The starting design was a 69-residue minibinder that laid two helices across the β-strands of a putative cupin domain-containing protein from a viral metagenome.

Target sequence: MKFEKIHEDNRGEIYLVLDALREGRELTLFTTRNGYARGGCIHRKSGESCVVIKGEIKYWIGDNTPIIMSRGDTCYIEAGVPHYFVALTDETVVMEWGALPEEKKEKYPPSRFIVDIINKRRSGIR

Starting binder: KKKKKKKKKKKEKKIKKELKAIIKYINEQFEKMQKLSKNSKEFKKVKRKKRYGAQKLIQIVEGFFDEQQ

Predicted complex (target, then binder):
Amino acid sequence: MKFEKIHEDNRGEIYLVLDALREGRELTLFTTRNGYARGGCIHRKSGESCVVIKGEIKYWIGDNTPIIMSRGDTCYIEAGVPHYFVALTDETVVMEWGALPEEKKEKYPPSRFIVDIINKRRSGIR
Amino acid sequence: KKKKKKKKKKKEKKIKKELKAIIKYINEQFEKMQKLSKNSKEFKKVKRKKRYGAQKLIQIVEGFFDEQQ
């Protein structure tokens, strides 16, 4: 079975796995290379679920102490809670679902600036 | 083109149906956990069911990687 690759950059790839969940919600899969960050997002009206498929991540969810998640770990991110993660291992794979499609593009500037700094430093861009 | 194209599409539809069922199952466990005390036996039982759902999801996704290689 092939998943549709919808984005690719120096961090890894994003795949659309399903697009026919309730209310057009999507199941997406992210591959992320060691040391890169993803997210810096906020979904104001929808929550989002996350499962680690492979590897480990460190996940900053709101003001909580960041959590380490490994293969088989799950979390739920409530609506209105900014979130981002960093890959701690090579070839990390994470799946996410539940966010409304129209909310997936909104960034939360404080977290997004952190994500951008992490990624610039990891890629060697200053 | 090979006649396997139609068989491949049927397998993909089956896998997508399984993914939807697993996602629904995991969501149900999250919803139950929201209504339970974190120290209760029911919370711990539902948390284990959620992990079982995550393990099923991993098994399907690993099959995807095997097919890509």
């Amino acid at each position: 079975m092939k998943f549709e690759k919808i984005h690719e950059d120096n961090r890894g790839e994003i795949y659309l796995v399903l697009d026919a969940l309730r209310e057009g919600r999507e199941l997406t899969l992210f591959t992320t290379r060691n040391g890169y960050a993803r997210g810096g997002c906020i979904h104001r009206k929808s929550g989002e679920s996350c499962v680690v498929i492979k590897g480990e991540i460190k996940y900053w969810i709101g003001d909580n102490t960041p959590i380490i998640m490994s293969r088989g770990d799950t979390c739920y991110i409530e609506a209105g809670v900014p979130h981002y993660f960093v890959a701690l291992t090579d070839e990390t794979v994470v799946m996410e679902w539940g966010a409304l499609p129209e909310e997936k593009k909104e960034k939360y500037p404080p977290s997004r600036f952190i994500v951008d700094i992490i990624n610039k430093r990891r890629s060697g861009i200053r | 083109k090979k006649k396997k194209k139609k068989k491949k599409k049927k397998k993909e539809k089956k896998i997508k149906k399984e993914l939807k069922a697993i996602i629904k199952y995991i969501n149900e466990q999250f919803e139950k956990m929201q209504k339970l005390s974190k120290n209760s036996k029911e919370f711990k039982k539902v948390k284990r069911k959620k992990r079982y759902g995550a393990q099923k999801l991993i098994q399907i996704v690993e099959g995807f990687f095997d097919e890509q290689q």

The first helix ran from the target's Met1 past Leu18 and Trp97 to Tyr76. The second returned over the target's Thr74, Val51, Ile53 and Met95, ending by its N-terminus. All structures and binding effects described here were computed, not measured.

## Variant 1: Lys50 to Arg, Glu62 to Arg

The binder's Lys50 hydrogen-bonded to target Thr74, and Glu62 formed a salt bridge with target Arg71. Following their mutation to arginine, the binder was predicted to bind about as strongly as before, so the parent sequence stayed unchanged. Arg50 added a bond to the Thr74 backbone, while Arg62 found no lasting partner. The salt bridge was apparently dispensable, or its loss was offset.

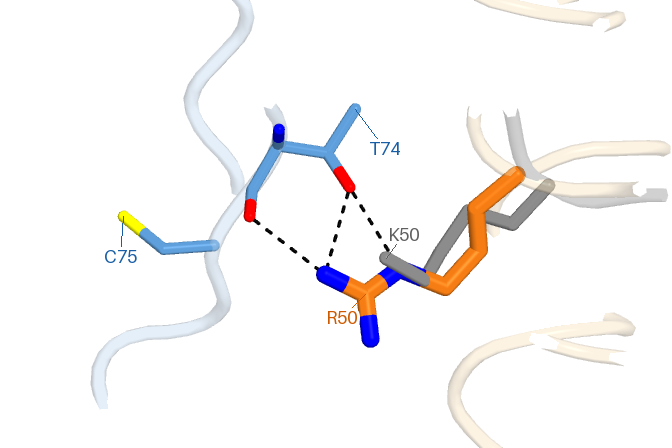
Lys50 to Arg beside target Thr74 and Cys75, with the old side chain gray, the new one orange and target residues blue. Here and below, any dashes link polar atoms that lie close in one sampled model; the discussion ignores those that don't recur across predictions.

## Variant 2: Asn27 to Ile, Phe30 to Leu

The binder's Asn27 hydrogen-bonded to target Trp97, and Phe30 lay against target Thr74, Cys75 and Tyr76. With isoleucine and leucine introduced, we saw far looser predicted binding. The binder could no longer be placed reliably. An isoleucine side chain cannot hydrogen-bond and leucine covers less surface than phenylalanine, so either could have contributed.

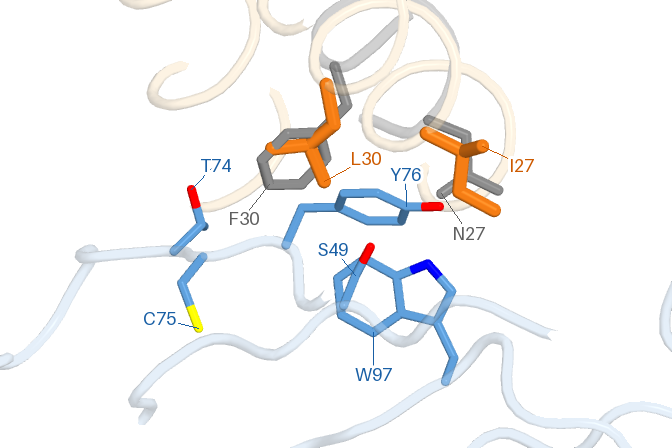
Asn27 to Ile and Phe30 to Leu near target Thr74, Tyr76 and Trp97.

## Variant 3: Phe65 to Val, Glu67 to Met

The binder's Phe65 touched target Val93, and Glu67 bonded to the backbone of target Met1. With valine and methionine there, predicted affinity was roughly retained, and the parent sequence stood. Val65 still reached Val93, suggesting that a smaller hydrophobe sufficed, while Met67 made no persistent contact.

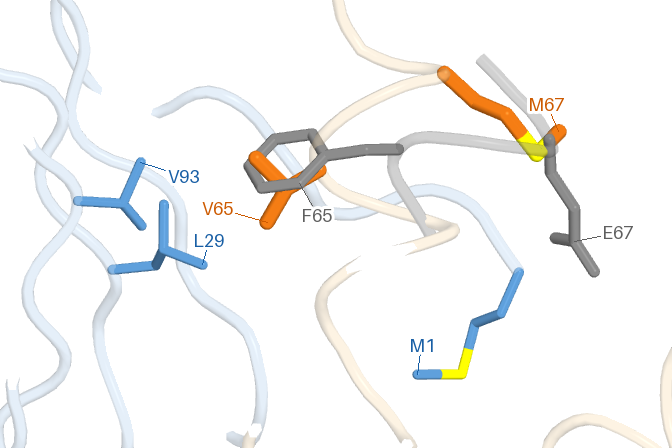
Phe65 to Val and Glu67 to Met with target Met1, Leu29 and Val93.

## Variant 4: Lys16 to Leu, Ile58 to Asp

The binder's Lys16 rested on target Met1 and Leu18, and Ile58 on target Ile53 and Arg71. Following these mutations, the binder was predicted to bind much more weakly. No dependable arrangement emerged. I suspect the cost of stripping water from a carboxylate beside Ile53, although both mutations came together.

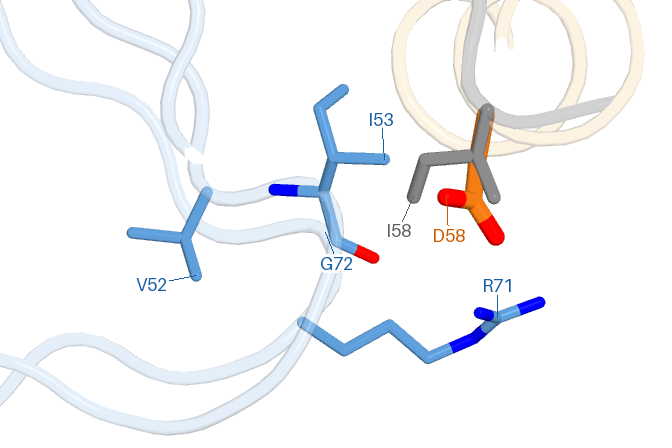
Ile58 to Asp near target Ile53 and Arg71, with the variant laid onto the earlier design's pose.

## Variant 5: Glu12 to Lys, Glu67 to Ala

Both binder glutamates met target Met1, Glu12 by packing and Glu67 by bonding to its backbone. With lysine and alanine introduced, modelled binding held steady, and neither was kept. Lys12 still leaned on Met1, probably through its methylenes, which would explain the tolerance of a reversed charge. Ala67 lost the hydrogen bond.

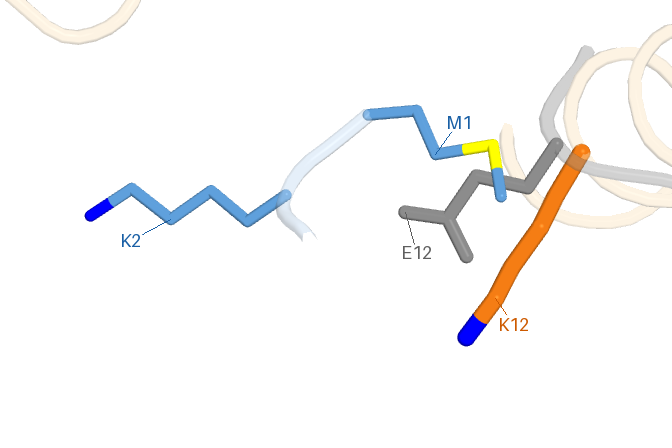
Glu12 to Lys beside target Met1 and Lys2.

## Variant 6: Glu12 to Gln, Glu67 to Gln

The same two neighbours of target Met1 became neutral amides. Computed affinity stayed near that of the parent sequence, which was retained. Gln12 preserved the packing and Gln67 had no stable contact, so neither negative charge seemed necessary.

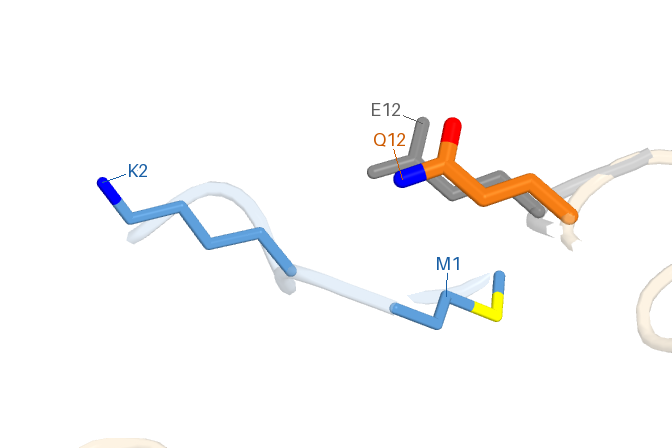
Glu12 to Gln beside target Met1 and Lys2.

## Variant 7: Lys16 to Ile, Ile58 to Asp

The binder's Lys16, against target Met1 and Leu18, became isoleucine, while Ile58, against target Ile53 and Arg71, again became aspartate. Following this pair, the binder was expected to bind far more weakly. Its position was again uncertain. The shared aspartate was the natural suspect, but both variants also removed Lys16.

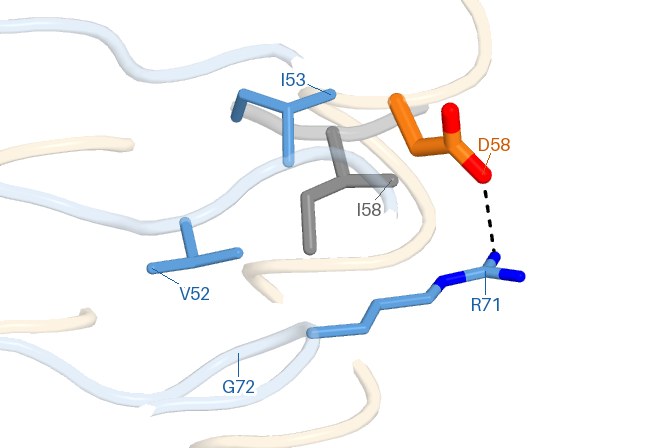
Ile58 to Asp among target Val52, Ile53, Arg71 and Gly72.

## Variant 8: Phe30 to Arg, Phe65 to Val

The binder's Phe30 covered target Thr74 through Tyr76, and Phe65 touched target Val93. With arginine and valine introduced, we saw tighter predicted binding, and this became the parent sequence. Arg30 lay against Tyr76, Val65 kept Val93, and binder Phe64 traded target Met1 for Tyr15 and Leu29. Val65 had brought no evident gain in variant 3, which points tentatively to Arg30, perhaps through a cation–π interaction with the tyrosine ring.

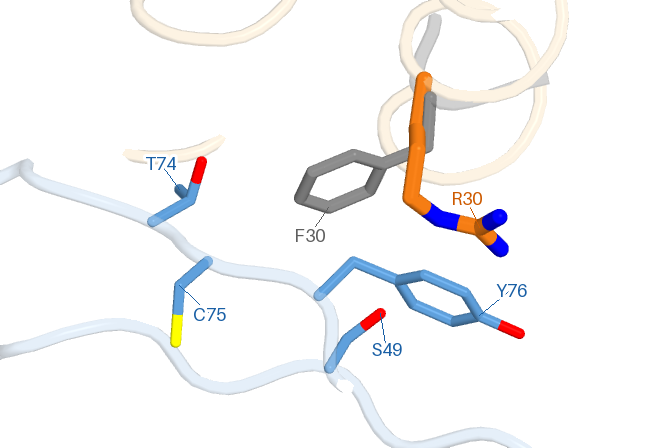
Phe30 to Arg with target Ser49, Thr74, Cys75 and Tyr76.

## Variant 9: Ile23 to Asp, Leu57 to Glu

The binder's Ile23 sat against target Leu27 and Trp97, and Leu57 against target Val51, Ile53 and Met95. With both made acidic, predicted affinity fell far below that of the parent sequence. The complex was too uncertain to read contacts from. Two charges facing this hydrophobic surface were probably costly to bury.

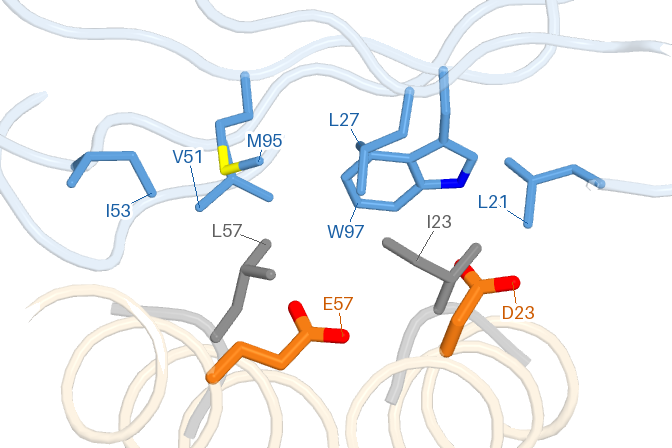
Ile23 to Asp and Leu57 to Glu near target Leu27, Val51, Met95 and Trp97, with the variant laid onto the earlier design's pose.

## Variant 10: Ile26 to Thr, Arg30 to Met

The binder's Ile26 contacted target Trp97, and Arg30 target Tyr76. Following mutation to threonine and methionine, the binder was predicted to bind much more weakly. Thr26 only grazed Trp97, Met30 shifted to target Ser49 and Thr74, and binder Arg51 lost its hold on target Arg71, Gly72 and Asp73. Poorer cover of the tryptophan, loss of the arginine–tyrosine pairing, or both could account for this.

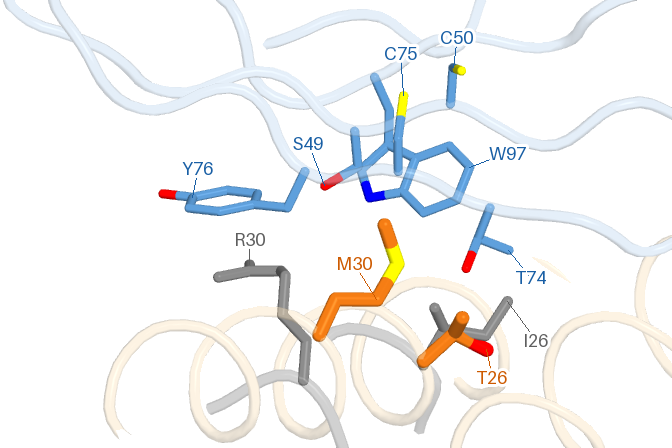
Ile26 to Thr and Arg30 to Met with target Ser49, Thr74, Tyr76 and Trp97.

## Variant 11: Ile60 to Thr, Glu67 to Val

In the parent sequence, Ile60 and Glu67 only brushed target Met1. With threonine and valine introduced, predicted binding was essentially steady, and neither was carried forward. Neither new residue held a contact, and there had probably been little to lose.

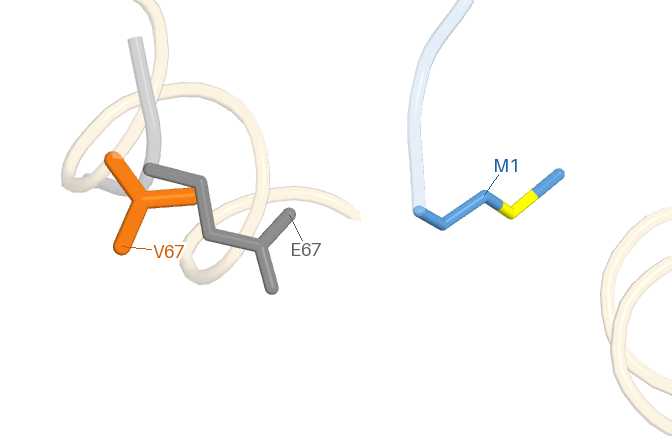
Glu67 to Val beside target Met1.

## Variant 12: Ile15 to Thr, Phe64 to Ala

The binder's Ile15 touched target Met1, while Phe64 nestled among target Lys2, Phe3, Tyr15 and Leu29. Modelled affinity was about maintained with the smaller residues, leaving the parent sequence in place. Thr15 still touched Met1, Ala64 made a backbone-to-backbone hydrogen bond with it, and binder Gln68 settled against Met1 and Lys2. These contacts may have compensated for the missing ring.

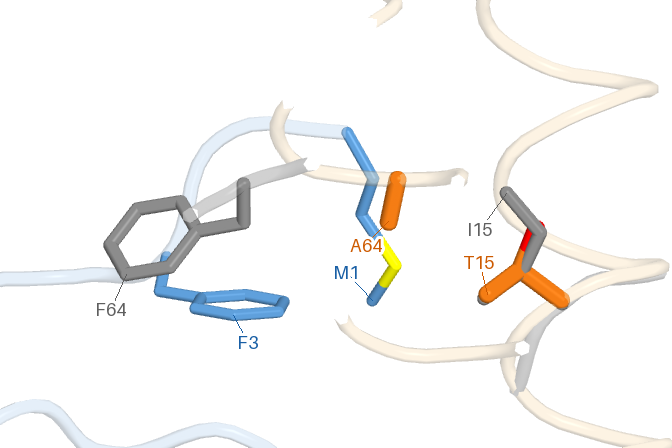
Ile15 to Thr and Phe64 to Ala near target Met1 and Phe3, with the old binder laid onto the new pose.

## Variant 13: Lys50 to Glu, Phe64 to Leu

The binder's Lys50 bonded to target Thr74, and Phe64 contacted target Lys2, Phe3, Tyr15 and Leu29. Following these mutations, the binder was predicted to bind about as well as before, and the parent sequence remained. Glu50 also bonded to Thr74, whose hydroxyl can donate or accept, plausibly explaining why either charge served. Leu64 rested on target Met1 and Phe3, and binder Glu67 and Gln68 gained bonds to the Met1 backbone.

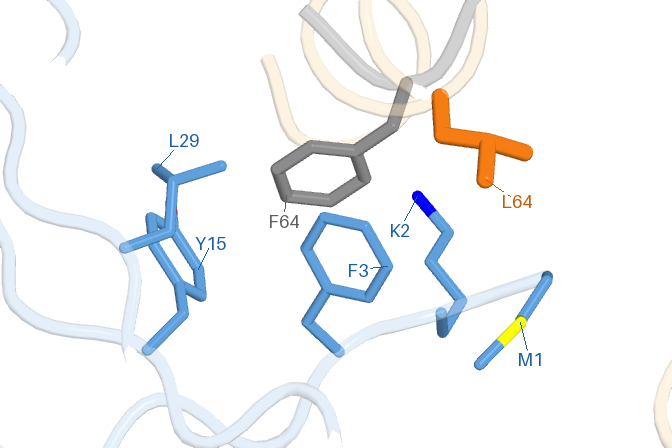
Phe64 to Leu among target Met1, Phe3, Tyr15 and Leu29.

## Variant 14: Ile23 to Tyr, Arg30 to Lys

The binder's Ile23 met target Leu27 and Trp97, and Arg30 met target Tyr76. With tyrosine and lysine introduced, we saw much looser computed binding. There was no trustworthy placement to inspect. Tyrosine may have been too bulky, and lysine lacks arginine's flat, stackable head, but their effects could not be separated.

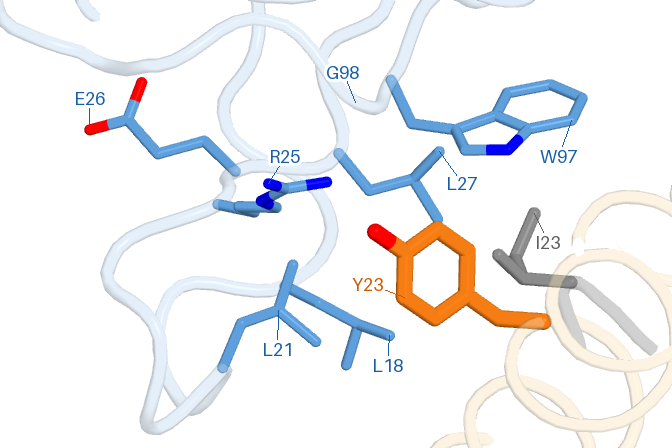
Ile23 to Tyr near target Leu18, Leu21, Leu27 and Trp97.

## Variant 15: Leu57 to Met, Ile58 to Val

The binder's Leu57 lay on target Val51, Ile53 and Met95, and Ile58 on target Ile53 and Arg71. With methionine and valine, predicted affinity improved, and both entered the parent sequence. Met57 gave up Ile53 but reached target Trp97, Val58 kept both partners, and binder Ala54 gained target Val51 and Thr74. A flexible methionine beside a smaller neighbour may have seated the helix more snugly, though the credit belongs to the pair.

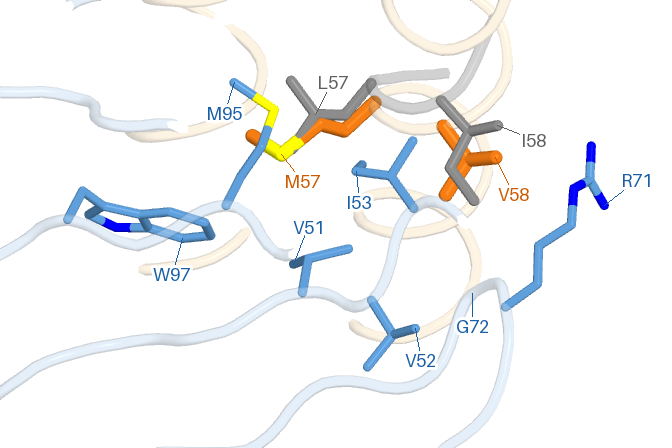
Leu57 to Met and Ile58 to Val with target Val51, Ile53, Arg71, Met95 and Trp97.

## Variant 16: Met33 to Gln, Gln68 to Lys

The binder's Met33 had no regular target partner, whereas Gln68 now hydrogen-bonded to target Met1, Phe3 and Tyr15 and packed against Lys2, Phe3 and Tyr15. Following both mutations, the binder was predicted to bind more weakly. Lys68 merely skimmed target Glu13, and Gln33 remained unengaged. Losing the glutamine's network seems the likelier cause, since lysine cannot both donate and accept as an amide does, but an indirect effect from position 33 remains possible.

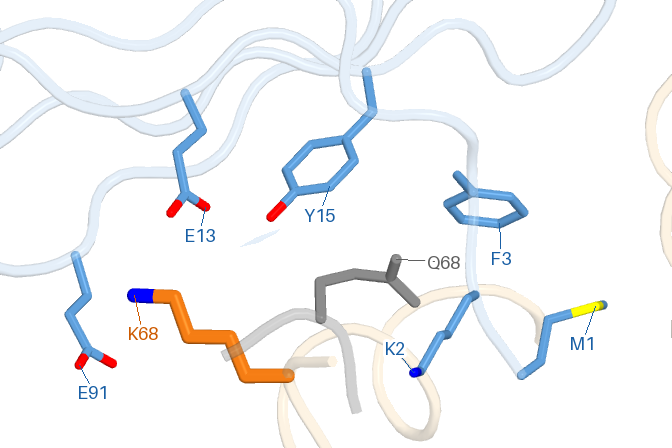
Gln68 to Lys near target Met1, Phe3, Glu13 and Tyr15.

## Variant 17: Ile23 to Asp, Met33 to Gln

The binder's Ile23 pressed on target Leu27 and Trp97, while Met33 held no contact. With aspartate and glutamine introduced, predicted binding was far looser. Asp23 touched target Leu21 and hydrogen-bonded to Trp97, but binder Ile26 and Asn27 both lost that tryptophan. Gln33 also appeared in the milder loss of variant 16, so the charge in this hydrophobic spot was probably the larger problem.

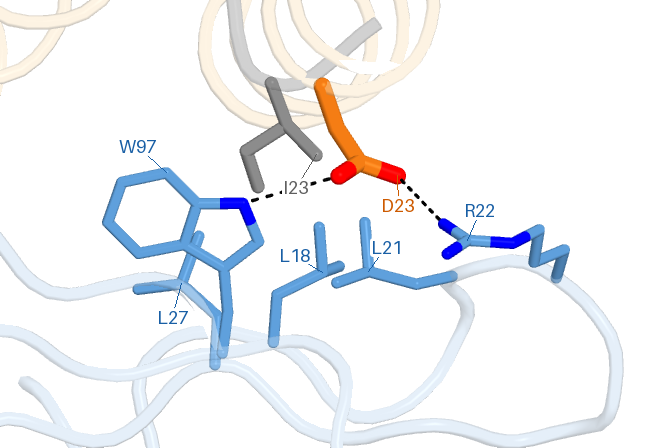
Ile23 to Asp beside target Leu21, Leu27 and Trp97.

## What the target wants

The best design was variant 15, which carried Phe30 to Arg, Leu57 to Met, Ile58 to Val and Phe65 to Val. It was predicted to bind better than the start, with a confidently modelled interface.

Final binder: KKKKKKKKKKKEKKIKKELKAIIKYINEQREKMQKLSKNSKEFKKVKRKKRYGAQKMVQIVEGFVDEQQ

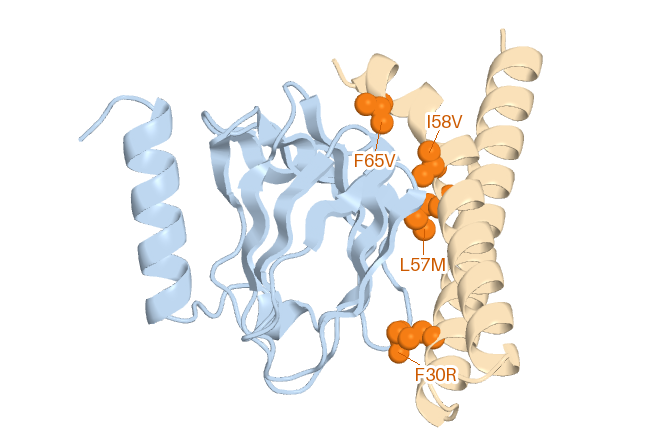
The whole final complex, with the target pale blue, the binder pale orange and side chains that differ from the start as orange spheres.

The predictions favored a hydrophobic centre, with binder Ile23, Ile26, Ala54, Met57, Val58 and Val61 covering target Leu27, Val51, Ile53, Met95 and Trp97. Around it, they favored a hydrogen-bonding asparagine at binder position 27 for target Trp97, arginine at 30 against target Tyr76, and glutamine at 68 for the target's N-terminal backbone. Because mutations came in pairs, these individual assignments remain inferences.

The edges were more permissive. Binder positions 12 and 50 accepted either charge, 62 and 67 did not need glutamate, and 64 and 65 tolerated smaller hydrophobes. The predictions argued against acids at 23, 57 or 58, a bulky ring at 23, and mutations at 26 or 27 that loosen the hold on the target's Trp97.